Mutations in a minibinder against ribonuclease VapC

An arginine on a loop between helices stood out in this site on ribonuclease VapC from Chloroflexota, with aromatic and acidic side chains of a 75-residue helical minibinder gathered around it. Every structure described here, and every gain or loss in binding, was estimated by computation rather than measured.

Target sequence: MDPVIYILDTNVIADRIRRHPQVIARLTQAGEAGNILGLCDPVRYEVSRGLLKVDAEQKLKFFQIEISPLMEYLALTTDDWQEAARLWAIMRKQGRQFSDVDLLIAALARRLDAVVVTADADFASLSVKSEDWRRSE

Starting binder: DEEKKFQKGLEEGDYDEVFDALENGGFPKKAIKELEKILAELAQSEEYKELVKDKEAFAEYMKEKVKEAEEKAKQ

Modelled complex:
């Protein structure tokens, strides 16, 4: 059985930090099933800057020391950045607006054939698979 | 006090507040990890769906789980 590559968006990581029970359960299930729980630098940056903004030192340490090491680092390539730029231009011409982080996640997910874990339904517009782990199944 | 915050957080479904209260109240790290595991397992059960409908009963149930987590952490 081939493992699924999950790319965890910023809000899913924030939910883990805040101990959302359904998110903890789904992260545990996915890991125990042998799937990849992916963390990329744009998400790490967005989580970290948000915690620094509010001086959440204990939560930042929790993220850095306890949460992040349980995840697999997914490195972006130059091609991922180029793809994110192409997606930005396509979506902008359609009157759609996405953050740089969302576009980088989408580019990475397309290259890796990964599933984006997010509550944001707008990822469907970027032709990526997504799952919402806040919901009871 | 931290016990009141713990109960209020459970009743409101604010687990950030729940775990903040435990940490601020000196709950050991190992016990925190055990409680996270217990809560995650419970969140996947049919029992959870019924328990969360009664906020006060759920808070009492979770107090027992906190004791269980402390005991497991000592082993």

That arginine was the target's Arg19. The binder's second helix lay against it and its neighbour Arg18, while the third ran past the target's Pro21, Ile24 and Ala25. Each mutant of the binder was made from, and compared with, the best design so far, called the incumbent.

The first mutant was p.Ile32Lys + p.Lys33Ile + p.Gln44Met. Ile32 had grazed the target's Arg19, Lys33 had paired with its Glu66, and Gln44 had hydrogen-bonded to its Gln22 and Gln29. Predicted affinity fell sharply, and no reliable complex emerged. Losing the polar contacts may have mattered, but the mutations could not be judged separately.

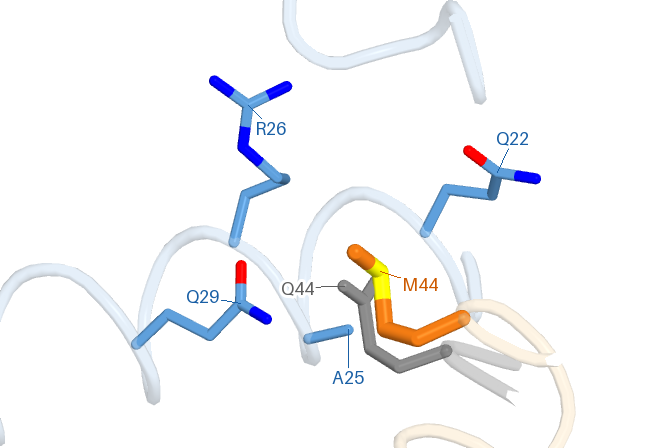
Binder mutation p.Gln44Met near target Gln22, Ala25, Arg26 and Gln29, with the old side chain gray, the new one orange and target residues blue. Here and below, any dashes link polar atoms that lie close in one sampled model; a bond that most other predictions lack is treated as absent in the text.

In p.Tyr15Phe, a second-helix ring resting on the target's Arg19 and Pro21 lost its hydroxyl. This was predicted to boost binding, and the mutant became the incumbent. Phenylalanine touched the same residues, so the contacts offered no explanation. Perhaps the hydroxyl had been costly to shield from water.

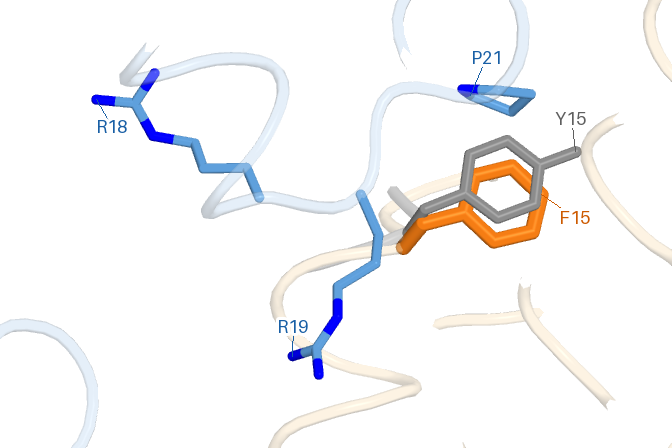
p.Tyr15Phe beside target Arg18, Arg19 and Pro21.

Next came p.Phe19Asp + p.Glu23Asp + p.Lys29Arg. Phe19 had lain against the target's Arg19, Glu23 had formed a salt bridge with it, and Lys29 had paired with target Glu66. The mutant was predicted to bind much more weakly and could not be placed with confidence. Extra negative charge near the arginine may have been a poor substitute for a ring and a longer acid.

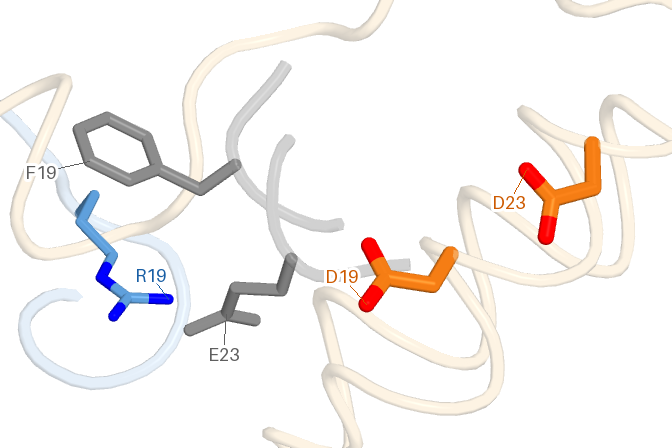
p.Phe19Asp and p.Glu23Asp at target Arg19, overlaid on the earlier design's pose.

The mutant p.Phe19Trp + p.Lys29Asn + p.Ala40Trp altered the same ring and lysine, plus a third-helix alanine facing the target's Ile24 and Ala25. A steep drop in predicted affinity followed, with no dependable binding arrangement. Tryptophan might have been too bulky at either position.

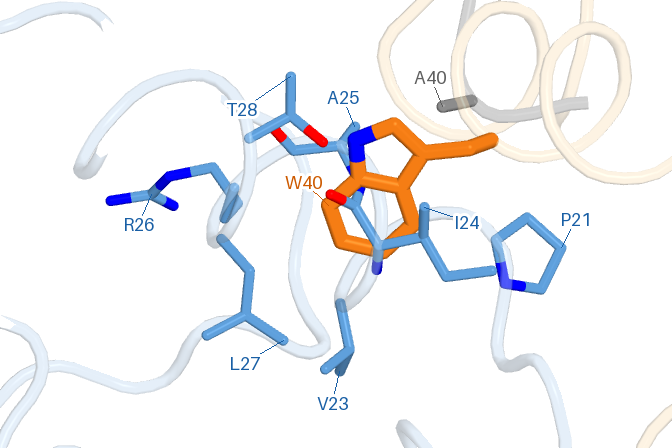
p.Ala40Trp near target Pro21, Ile24 and Ala25, overlaid on the earlier design's pose.

Ala43, in the loop after the binder's third helix, sat against the target's Pro21 and Gln22 and hydrogen-bonded to Gln22 through its backbone. The mutation p.Ala43Leu was predicted to diminish binding greatly. Leucine touched Pro21 and Ile24 instead, while the binder's Phe15, Leu39 and Ala40 lost their packing on target Arg19, Pro21 and Ile24, respectively. The larger side chain seemed to have shifted the whole fit.

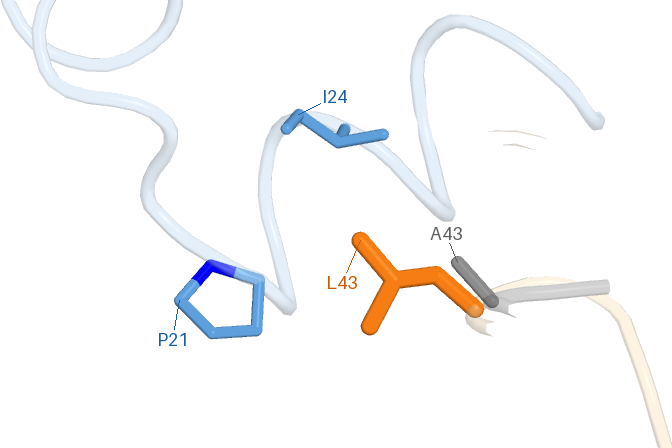
p.Ala43Leu at target Pro21 and Ile24, with the old binder overlaid on the new pose.

With p.Glu23Pro + p.Lys33Arg + p.Lys49Arg, the residues replaced had bridged to the target's Arg19, bridged to its Glu66 and brushed its Ser136, respectively. Predicted affinity fell a long way, and the binder's placement was uncertain. Proline was a plausible cause, since it removed a charge and tends to break helices.

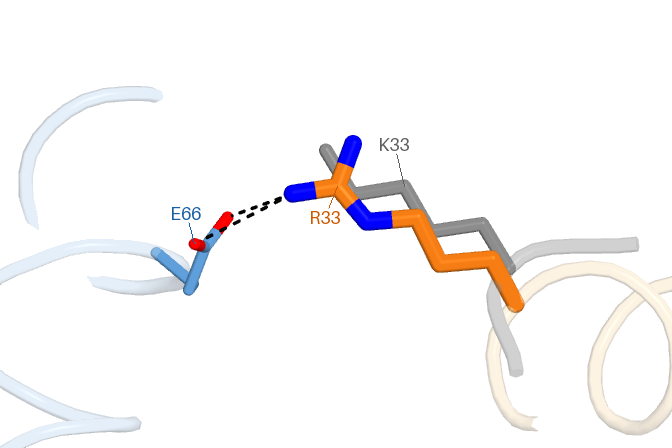
p.Lys33Arg beside target Glu66.

The mutation p.Ala43Tyr returned to the alanine against the target's Pro21 and Gln22. This mutant was predicted to bind more weakly. Tyrosine touched both residues but lacked the backbone hydrogen bond, and the binder's Gln44 switched its bond from target Gln29 to the backbone of Ala25. The loop probably had to adjust, although size was not the whole story, as tyrosine cost less than leucine.

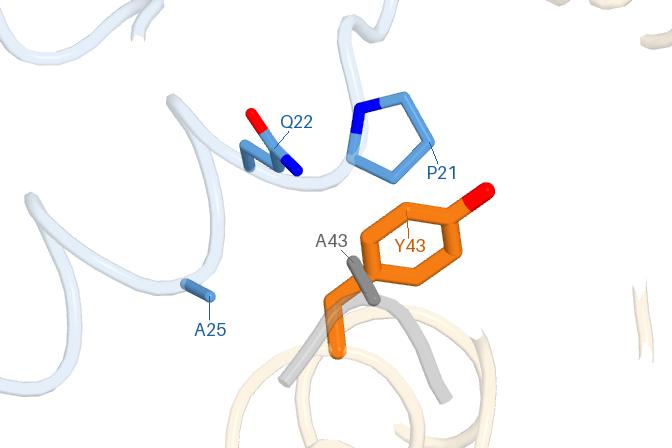
p.Ala43Tyr near target Pro21, Gln22 and Ala25.

In p.Asp16Ser + p.Ala43Lys + p.Gln44Tyr, that alanine changed along with Gln44, which had contacted the target's Ala25 and Gln29. Asp16 had shared a backbone hydrogen bond with target Arg18 and a salt bridge with Lys59. The combination was predicted to diminish binding severely and gave no trustworthy complex. Earlier results at position 43 cast suspicion on the lysine.

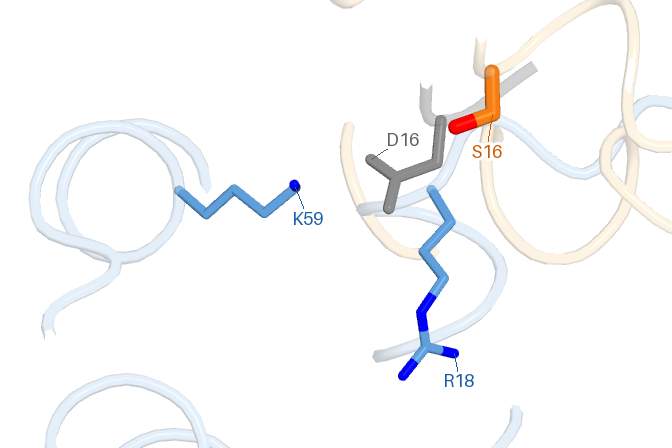
p.Asp16Ser near target Arg18 and Lys59, overlaid on the earlier design's pose.

The mutation p.Leu39Phe enlarged a third-helix residue resting on the target's Pro21. Predicted affinity fell. The ring still met Pro21, and the binder's Glu36 now reached target Ile24, but Phe15 left Arg19, Lys33 left Glu66 and Ala43 lost its bond to Gln22. The added bulk may have nudged the binder out of position.

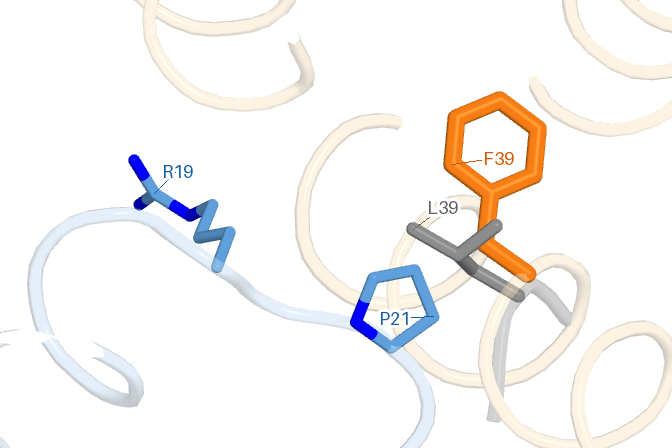
p.Leu39Phe near target Arg19 and Pro21.

With p.Phe19Tyr, a ring lying on the target's Arg19 acquired a hydroxyl. Weaker binding was predicted. The ring stayed on Arg19 and the binder's Glu36 gained contact with target Ile24, but Phe15 slipped off the arginine and Asp16 lost its backbone bond to target Arg18. Even a small addition seemed to unsettle this cluster.

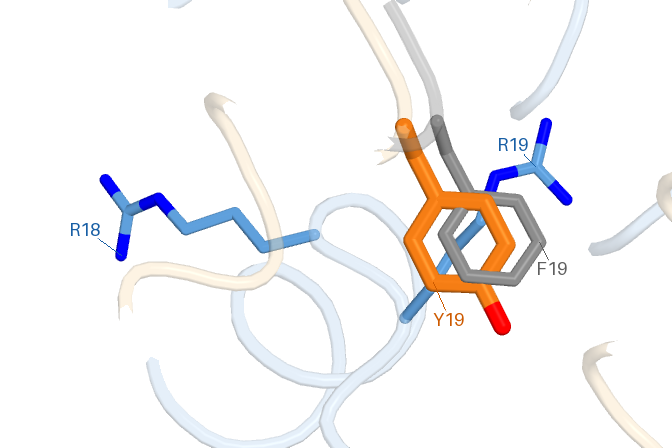
p.Phe19Tyr beside target Arg18 and Arg19.

The mutant p.Phe19Tyr + p.Asn24Trp + p.Lys33Arg combined that mutation with changes to an asparagine skimming the target's Gln58 and a lysine paired with its Glu66. Here the fall in predicted affinity was large. Trp24 found no lasting partner, Arg33 only grazed Glu66, and the shifts seen with Tyr19 alone recurred, along with loss of Ala43's bond to target Gln22. The added mutations apparently deepened the loss, perhaps through the missing salt bridge.

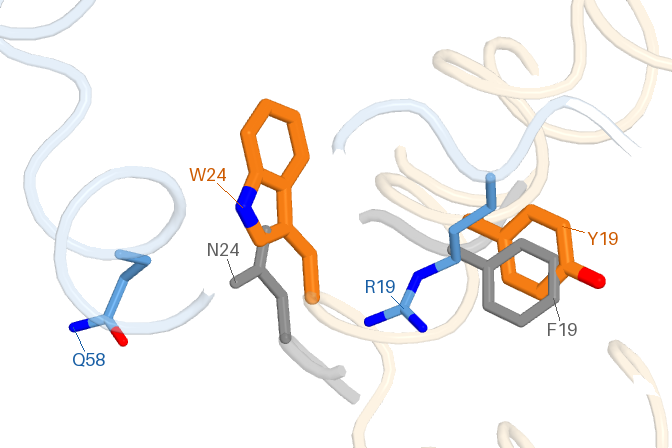
p.Phe19Tyr and p.Asn24Trp with target Arg19 and Gln58.

Then p.Asp16Ser + p.Phe19Tyr + p.Ala43Lys replaced the binder's contacts with target Arg18 and Lys59, with Arg19, and with Pro21 and Gln22. It was predicted to bind far more weakly, and its position remained unresolved. Changes at 19 and 43 had each been unfavorable alone, so this said little about the serine.

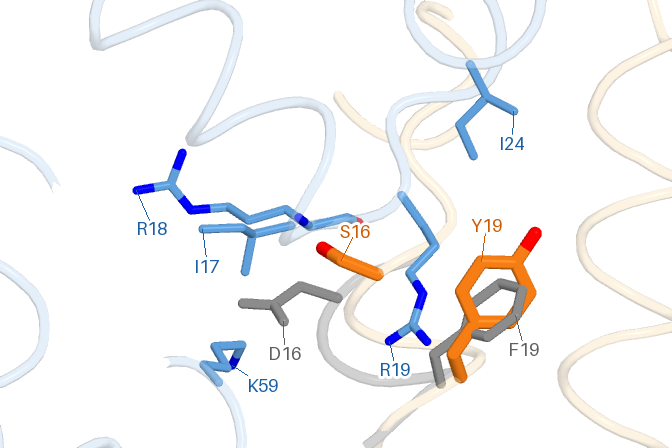
p.Asp16Ser and p.Phe19Tyr near target Arg18, Arg19 and Lys59, overlaid on the earlier design's pose.

The mutation p.Asp16Glu lengthened the acid that met the target's Arg18 and Lys59. It was predicted to diminish binding. Glutamate kept the backbone bond and formed salt bridges with both residues, so the contacts did not account for the loss. Exposed salt bridges often yield little once the cost of restraining a flexible side chain is paid.

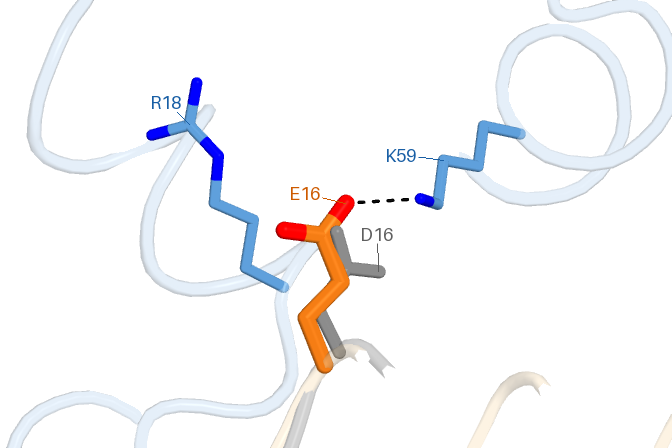
p.Asp16Glu with target Arg18 and Lys59.

In p.Ala43Arg, the alanine against the target's Pro21 and Gln22 became long and positively charged. Predicted affinity dropped steeply, leaving no convincing complex. Crowding probably contributed again, possibly with repulsion from this arginine-rich surface.

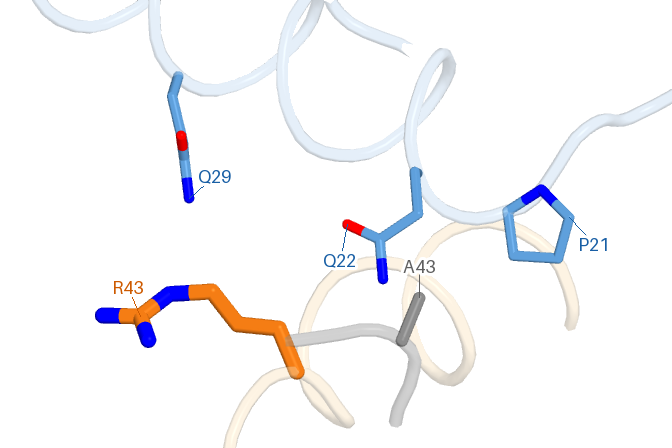
p.Ala43Arg near target Pro21, Gln22 and Gln29, overlaid on the earlier design's pose.

The mutant p.Asp16Ser + p.Gln44Tyr + p.Glu60Lys changed the acid at target Arg18 and Lys59, the glutamine at target Ala25 and Gln29, and a fifth-helix residue with no persistent target contact. It was predicted to bind more tightly and became the incumbent, retaining Phe15. Tyr44 hydrogen-bonded to the backbone of target Gln22 and lay against Gln22, Arg26 and Ser136. Ser16 gave up the salt bridge but kept the backbone bond to Arg18, and Lys60 stayed clear of the target. The binder's Asp14 and Phe15 also engaged Arg18, and its Glu12 bonded to target His20. Both the new ring and the closer fit along the target's loop may have helped, though no mutation was isolated. Ser16 and Tyr44 had fared badly alongside Lys43, which added to the suspicion on that lysine.

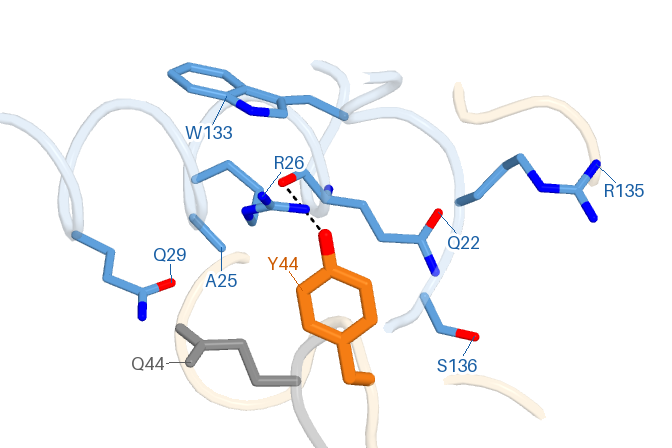
p.Gln44Tyr among target Gln22, Ala25, Arg26, Gln29, Trp133, Arg135 and Ser136.

In p.Gly13Leu + p.Ala40Phe + p.Tyr48Leu, the glycine had skirted the target's loop from Arg18 to Pro21, the alanine had faced its Ile24 and Ala25, and the tyrosine had rested on Pro21. These mutations were predicted to diminish binding greatly, and no credible complex formed. Enlarging either small residue could have held the surfaces apart.

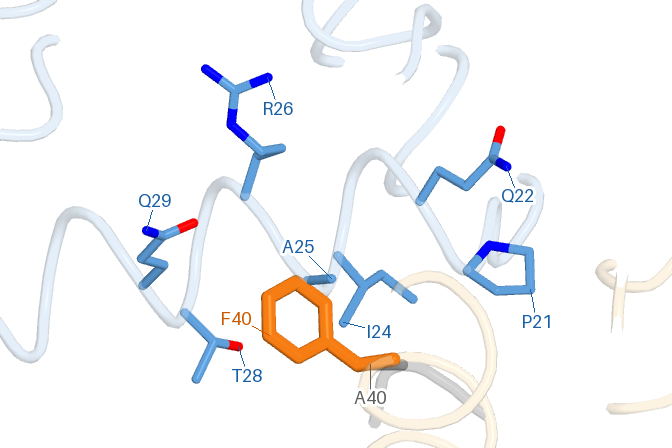
p.Ala40Phe near target Pro21, Ile24 and Ala25, overlaid on the earlier design's pose.

The mutant p.Asp20Ser + p.Glu23Lys + p.Tyr44Phe replaced an acid just reaching the target's Lys59, the acid paired with its Arg19, and the tyrosine bonded to its Gln22 backbone. Much weaker binding was predicted, with no well-defined placement. Lysine could have repelled Arg19, and phenylalanine lacked the hydroxyl for a hydrogen bond, but their effects could not be separated.

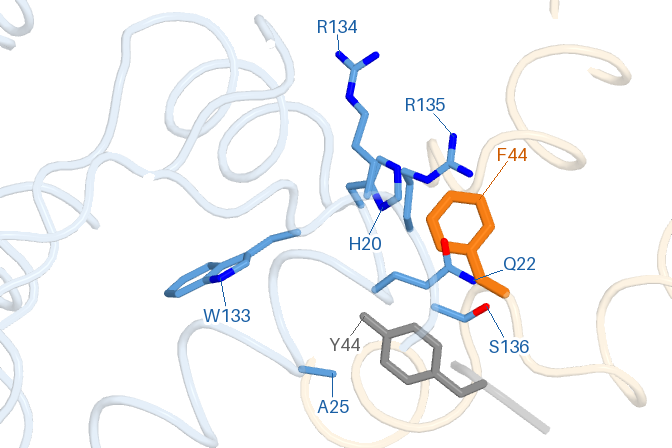
p.Tyr44Phe near target Gln22, Ala25, Trp133 and Ser136, overlaid on the earlier design's pose.

The mutation p.Glu36Ala trimmed a third-helix acid that bridged the target's Arg16 and Arg19 and lay against Arg19 and Ile24. Predicted affinity fell sharply, and the binder no longer had a reliable position. Since nothing else had changed, this glutamate appeared to be a main anchor.

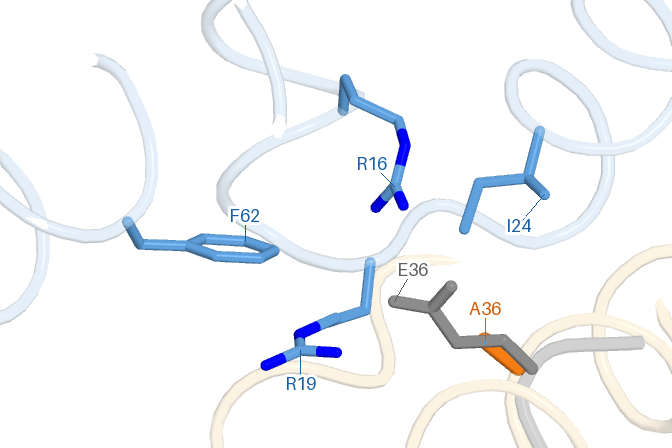
p.Glu36Ala near target Arg16, Arg19, Ile24 and Phe62, overlaid on the earlier design's pose.

The best design overall carried p.Tyr15Phe + p.Asp16Ser + p.Gln44Tyr + p.Glu60Lys. It was predicted to bind far more tightly than the starting binder, through a confidently modelled interface.

Final binder: DEEKKFQKGLEEGDFSEVFDALENGGFPKKAIKELEKILAELAYSEEYKELVKDKEAFAKYMKEKVKEAEEKAKQ

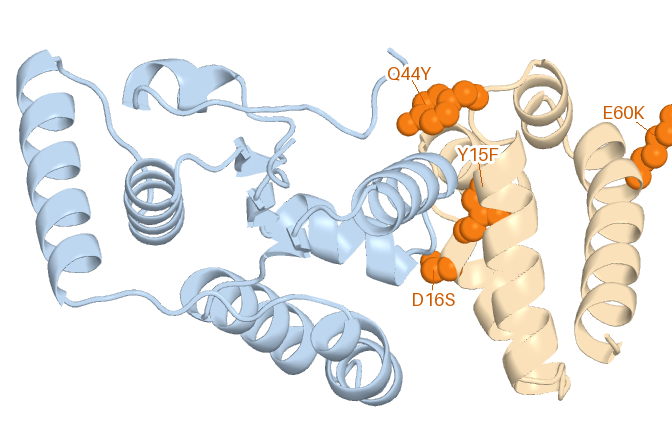
The whole final complex, with the target pale blue, the binder pale orange and side chains that differ from the start as orange spheres.

The predictions favored a binder that surrounded the target's Arg19 with phenylalanines at 15 and 19, rather than tyrosines, and with glutamates at 23 and 36. Glu36, which also reached target Arg16, had the clearest support. Along the target's Pro21 to Ala25, they favored a close fit from the binder's Leu39, Ala40 and Ala43. Serine at 16 sufficed for the backbone bond to target Arg18, and tyrosine at 44 suited the patch around target Gln22 and Arg26, though these two were favored only in combination. Lysines at 29 and 33 complemented target Glu66 but were never tested alone. The clearest things to avoid were removing the acid at 36, lengthening the one at 16, and adding bulk at 39 or 43. Large rings at 40 and loss of the acid at 23 also looked unfavorable, although only in combined mutants.